# Side-chain replacements in a minibinder against a Cutibacterium ABC transporter protein

The target is the ATP-binding protein of a lipoprotein ABC transporter from Cutibacterium, or possibly one domain of it: MGMVFQHHGLVPDFTARENIELVLRAREIKNSAAIAMGALEEVGVAELADRRPAEMSGGQAQRVGIARAIAGGHRIVLADEPTGQLDRANTDMIFKVLRHIVTDGADRAVLLSSHDPRACDYVDRVLDMEDGVLEEV

The starting design is an 82-residue minibinder: MSSSSSSGRARFFSFGAESRVLNLAFRMLSPDFPRSPEARRRYLEAIRREDPEAYRDVLAVLRFKLRRAGGPRARRILEIVR

Computed backbone of the complex, before any changes:
Amino acid sequence: MGMVFQHHGLVPDFTARENIELVLRAREIKNSAAIAMGALEEVGVAELADRRPAEMSGGQAQRVGIARAIAGGHRIVLADEPTGQLDRANTDMIFKVLRHIVTDGADRAVLLSSHDPRACDYVDRVLDMEDGVLEEV
Amino acid sequence: MSSSSSSGRARFFSFGAESRVLNLAFRMLSPDFPRSPEARRRYLEAIRREDPEAYRDVLAVLRFKLRRAGGPRARRILEIVR
Repeated sequence: MGMVFQHHGLVPDFTARENIELVLRAREIKNSAAIAMGALEEVGVAELADRRPAEMSGGQAQRVGIARAIAGGHRIVLADEPTGQLDRANTDMIFKVLRHIVTDGADRAVLLSSHDPRACDYVDRVLDMEDGVLEEV
Repeated sequence: MSSSSSSGRARFFSFGAESRVLNLAFRMLSPDFPRSPEARRRYLEAIRREDPEAYRDVLAVLRFKLRRAGGPRARRILEIVR
């Protein structure tokens, strides 16, 4: 299961690639460098592989966080307010990336928490929760 | 500053492939699910017996949703799933 955080959660001293390799090595996954690059390509930021988080925009750092969440074949991604720190244009881009990673042959599911009403334009199901009770809208 | 999200409410969105893990977690949180802690424990134990890997992921999904929503019922459920 992969996680996407509101504040991306990238290690500041590591490059985009190294941030992804860290979680792959912790899972003892071989070819971690190649898998990290593939994940970065899937979210459209392969050219940032050797940059640190301080050398990216917030939207770029969040896409690296999504690459980290899908790296190594995770089939479920939990995304916790992934656009909460982003402007409007980057919010739309992040929702598009999240939609892209579940499309055709990926066999992935995303569960997204968001206060942004534009999320409705990208998703299959809307679920409201109040005091531990969940209802599909 | 005022809290605009203090209501104990949360909105979630789901997309992509059908997921047994997500469906199992959603079922336990549905309005039709029995309210007793014993029913919740039995349900989770049945999952653990049949599919230990799915069990871990179901707990992660439950924690994710319940911590965001808040409220006294959510807290009681969290005591079961930690």

Nothing here is measured in a laboratory; structures and outcomes alike are computed predictions.

Binder residues 9–15 form a strand that makes backbone hydrogen bonds with target strands on either side, placing F13 and F15 among largely hydrophobic target residues. The binder's second and fourth helices pack around target L111, M129 and L134, and its fifth helix reaches target D131.

1. Applied to the starting design, A17S with L66Y is predicted to disfavor binding. In a binder loop, A17 touches target D107 and bonds to the R108 backbone, whereas serine only grazes target D124 and R125. Tyrosine at 66 retains target M129 and adds a hydrogen bond to G132, but the candidate is set aside.

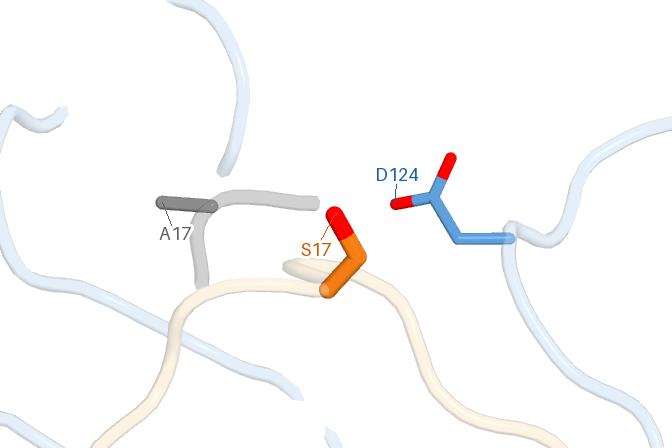
A17S near target D124, with the old binder laid onto the new pose, the old side chain gray, the new orange and the target blue. The close-ups each come from a single predicted structure, whose polar contacts are dashed; some don't hold up in repeat predictions, and the text doesn't count them.

2. I would call F13Y with R73E a predicted winner for binding. The strand tyrosine keeps phenylalanine's contacts, including target L112, A119, C120 and V126. Glutamate, in the fifth helix, keeps the backbone bond to target D131 but leaves V133. The contacts do not explain the gain; both replacements enter the working design.

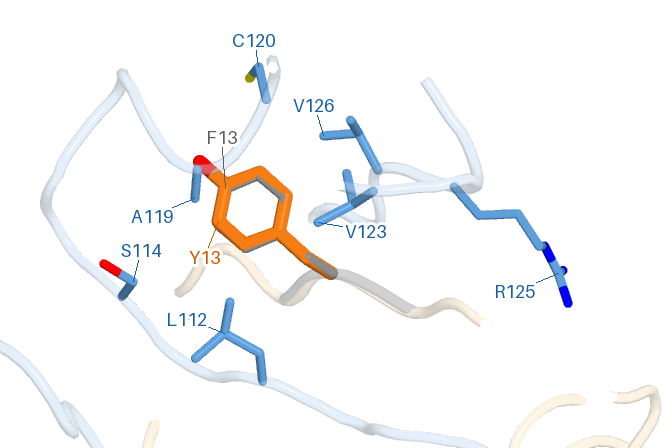
F13Y among target L112, S114, A119, C120, V123 and V126.

3. For the candidate carrying L22S and F64Y, predicted affinity declines. Serine in the second helix nearly loses leucine's contact with target L111. Tyrosine in the fourth also leaves that residue, while hydrogen bonding to target A79 and S113. The new polar bonds may not repay the lost hydrophobic packing.

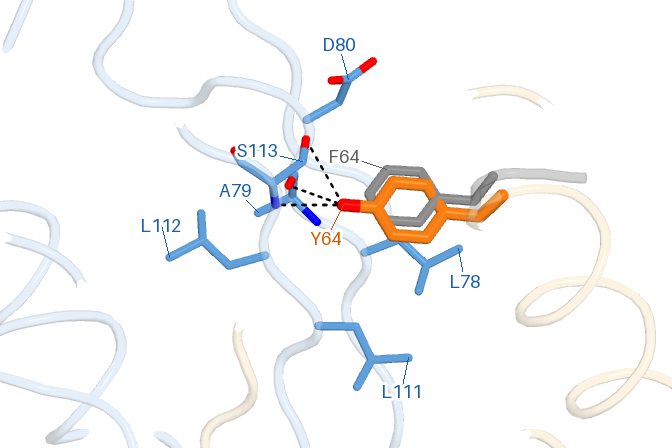
F64Y beside target L78, A79, D80, L111 and S113.

4. With E73D and A74R, modelled binding comes out weaker than for the working design. Binder position 73 loses its hold on target D131, and position 74 its light touch on target D131 and G132. The pair may loosen the fifth helix from this target loop.

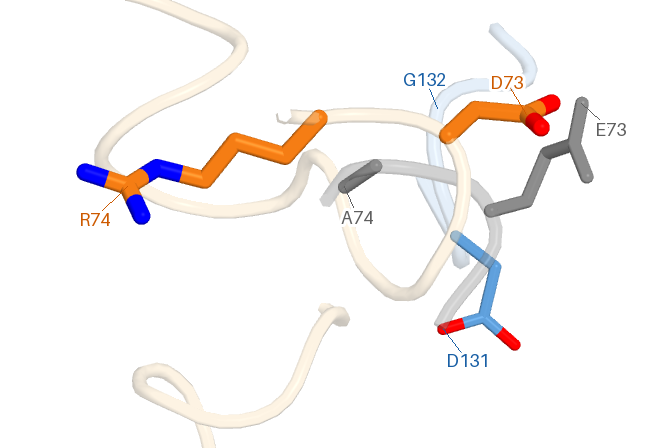
E73D and A74R near target D131 and G132.

5. Modelled in complex with the target, the F12N and I77V candidate seems a weaker binder. Asparagine keeps the backbone bond to target L127 but gives up the ring's packing against S113 and M129, and valine loses a marginal contact with target G132. Binder G8 and A10 also lose their original backbone bonds, suggesting that the strand's leading end shifts.

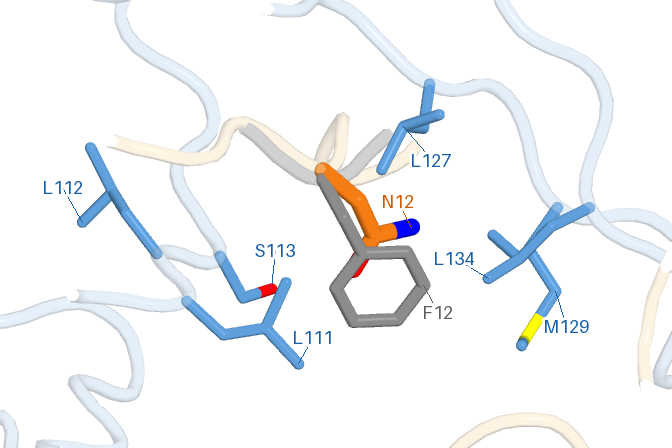
F12N among target L111, S113, L127, M129 and L134.

6. The candidate with binder replacements M1S and S14A is predicted to engage the target more strongly than the working design. Position 1 makes no lasting contact in either form. Alanine at 14 preserves the backbone bonds to target D124 and R125 and adds packing against R125, so a small nonpolar group may suit this strand site. The two effects are not separated, and both replacements are carried forward.

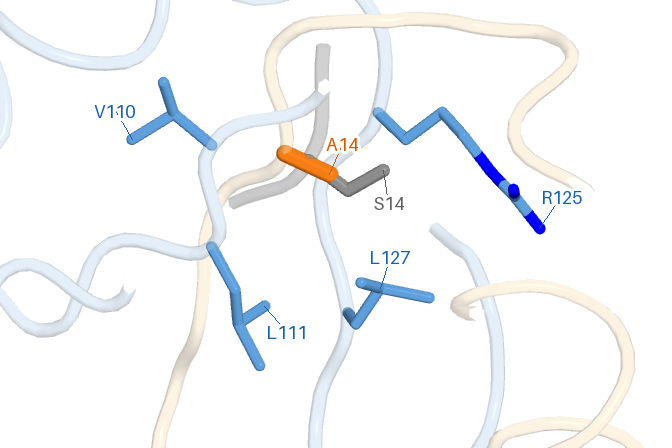
S14A beside target V110, L111, R125 and L127.

7. Applied to the working design, F15I with D57E is computed to be neutral for binding. Isoleucine loses target L112 and Y122 but still meets L98, R99, V102, V110 and V123, apparently enough hydrophobic contact. At binder position 57, a hydrogen bond to target M1 gives way to a salt bridge with target R75. Neither replacement is retained.

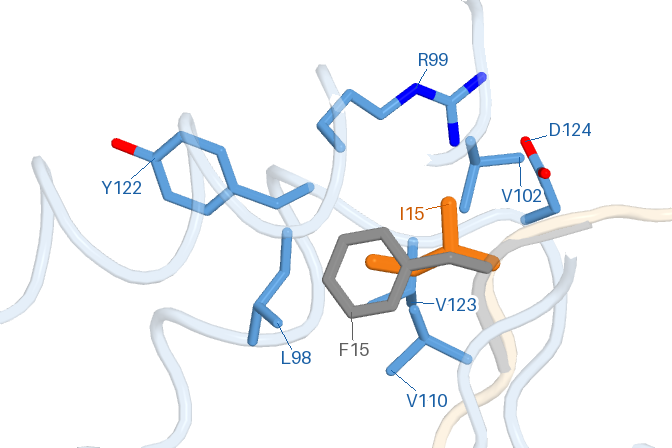
F15I among target L98, R99, V102, V110, Y122 and V123.

8. I would call E73R with A74S neutral for predicted binding. Arginine holds target D131 through the backbone just as glutamate does, which may explain why reversing the charge is tolerated. Serine turns a light touch on target G132 into a hydrogen bond without evident benefit, and the working design stands.

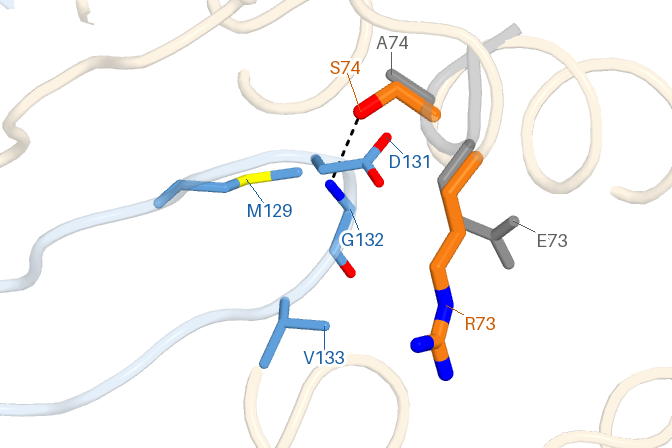
E73R and A74S near target M129, D131, G132 and V133.

9. For the F15I and R68T candidate, computed affinity holds steady. Isoleucine again keeps most of the ring's contacts. Threonine, in the fourth helix, gives up salt bridges to target D80 and E81 and a hydrogen bond to S113, suggesting that these add little net stability. The pair is not adopted.

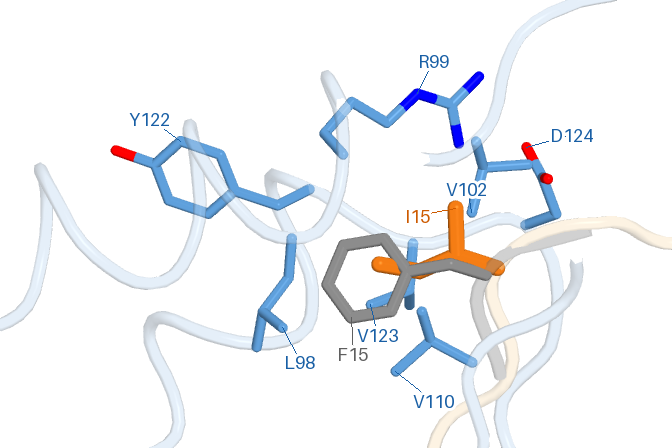
F15I with target L98, R99, V102, V110, Y122 and V123.

10. With L22F and L29Y, binding is expected to be weaker than for the working design. Both second-helix positions keep their partners, and phenylalanine adds target V110. Elsewhere, binder P31 leaves target E135 and binder L66 leaves target M129, so the bulkier rings may displace neighbouring packing.

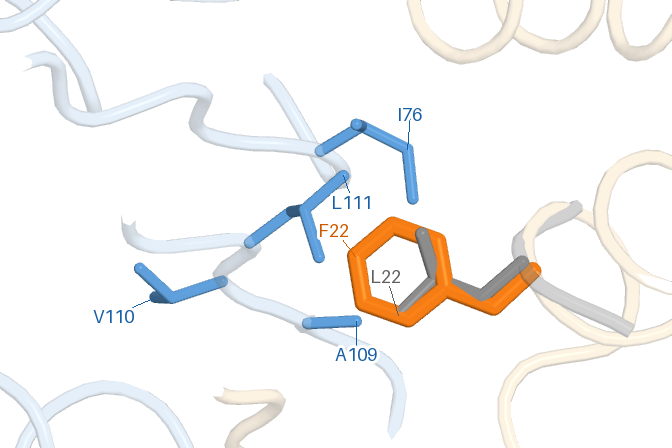
L22F beside target I76, A109, V110 and L111.

11. In the modelled complex, the A14L and V21Y candidate appears to bind more weakly. Leucine keeps alanine's contacts with target D124 and R125, and tyrosine keeps valine's with target I76. Binder L22, however, loses target A109 and L111. The added bulk may lift the second helix, despite a new salt bridge from binder E18 to target R125.

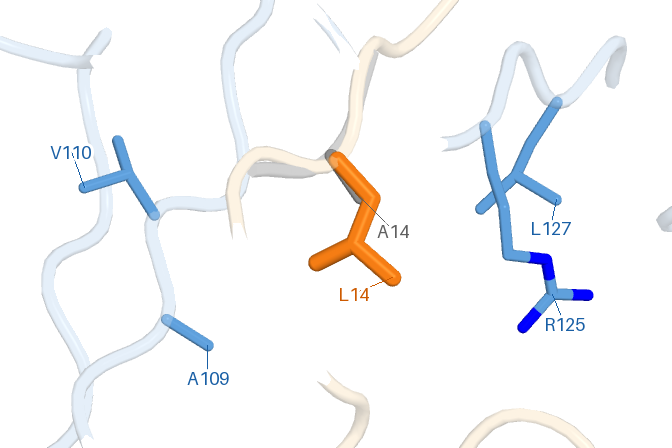
A14L beside target A109, V110, R125 and L127.

12. The Y13K and E53Q candidate is predicted to engage the target less strongly than the working design. Lysine bonds to the target S114 backbone but loses the ring's contact with V126 and brings charge into a largely nonpolar site. Glutamine removes a fourth-helix salt bridge to target R75. Either change could be responsible.

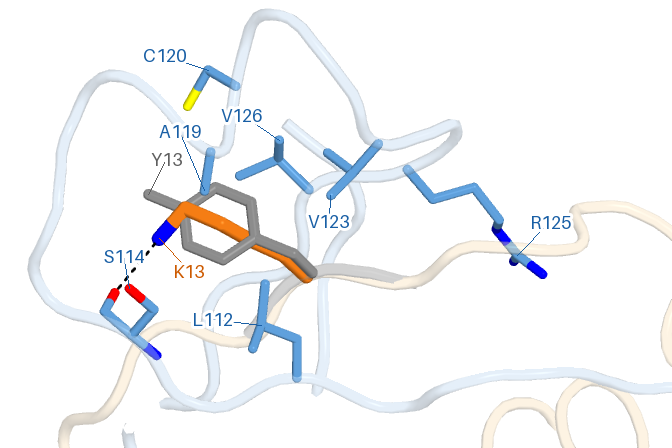
Y13K among target L112, S114, A119, C120, V123 and V126.

13. Applied to the working design, F26W with E73L leaves predicted binding about the same. Tryptophan, in the second helix, trades target L127 for E136 while keeping R125 and L134. Leucine preserves the bond to target D131, as a backbone interaction allows. Neither is carried forward.

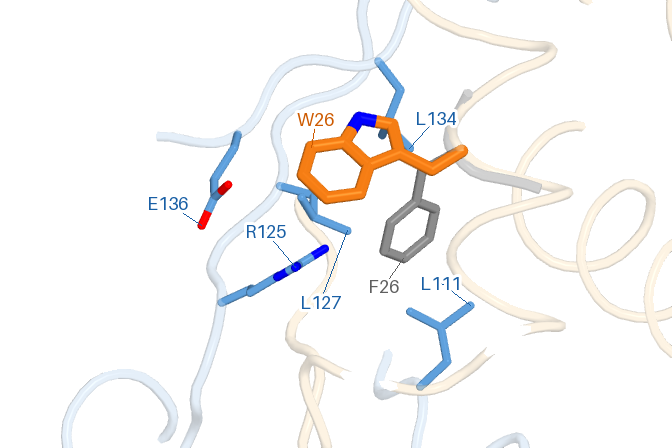
F26W near target L111, R125, L127, L134 and E136.

14. I would call R11D with Y13D a heavy loss for predicted binding. Binder position 11 loses its salt bridge to target D128, and position 13 leaves the site around target A119 and C120, where binder F12 now packs. Backbone partners change too, so the strand appears to slip out of register, perhaps because burying aspartate is costly.

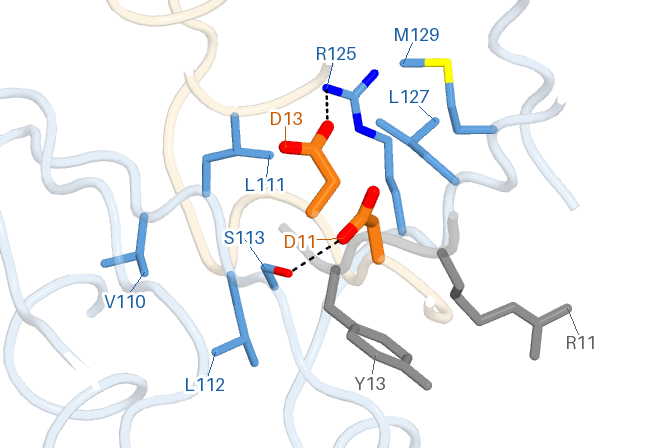
R11D and Y13D among target L111, L112, S113, R125 and L127.

15. For the F26L and R68I candidate, modelled affinity is essentially unchanged. Leucine leaves target R125 but still covers L127 and L134, so a ring seems dispensable here. Isoleucine packs against target S113 without arginine's salt bridges, echoing candidate 9. The working design stays as it is.

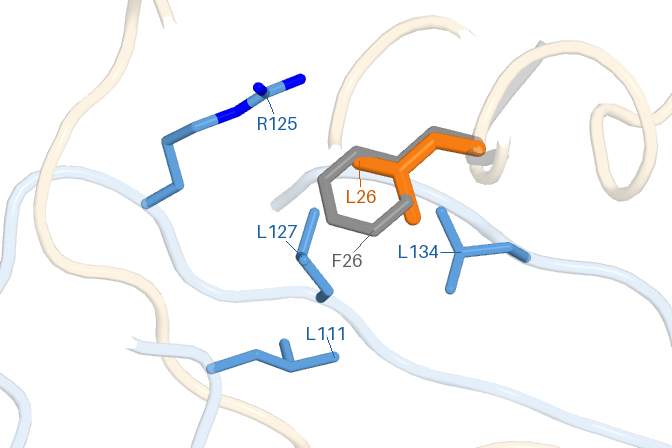
F26L near target L111, R125, L127 and L134.

16. With F26Q and K65H, predicted binding comes out stronger than for the working design. Glutamine leaves target L127, keeps L134 and hydrogen bonds to R125, which loses its bond to binder N23. Histidine, in the fourth helix, keeps target L111 and L134 but leaves M129, while binder F64 gains target L112. An amide may suit the nearby arginine, though neither replacement is tested alone. Both are kept.

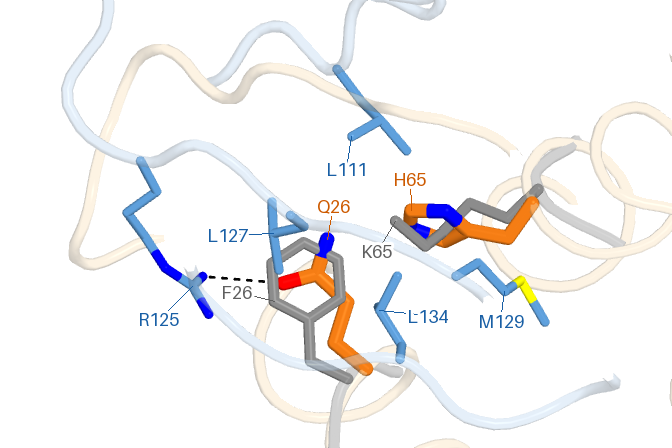
F26Q and K65H among target L111, R125, L127, M129 and L134.

Candidate 16 is the best design overall and is predicted to bind far better than the start. It carries M1S, F13Y, S14A, F26Q, K65H and R73E: SSSSSSSGRARFYAFGAESRVLNLAQRMLSPDFPRSPEARRRYLEAIRREDPEAYRDVLAVLRFHLRRAGGPEARRILEIVR

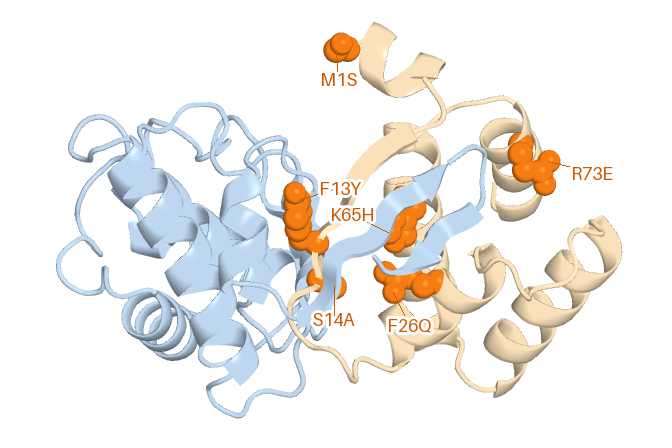
The final complex, with the target pale blue, the binder pale orange and side chains that differ from the start as orange spheres.

The predictions favor a binder strand held in register between the target's strands, with R11 facing target D128, phenylalanine at 12, an aromatic residue at 13, a small one at 14 and a hydrophobic one at 15. In the binder's helices, they favor leucine at 22 and 29, phenylalanine at 64 against target L111, and Q26 together with H65. Position 68 tolerates losing its charge, and position 73 accepts varied side chains provided its backbone still reaches target D131. Because replacements come in pairs, these individual preferences remain inferences. The predictions disfavor charge at 13, polar replacements at 12, 22 and 64, and added bulk at 14, 21, 22 and 29.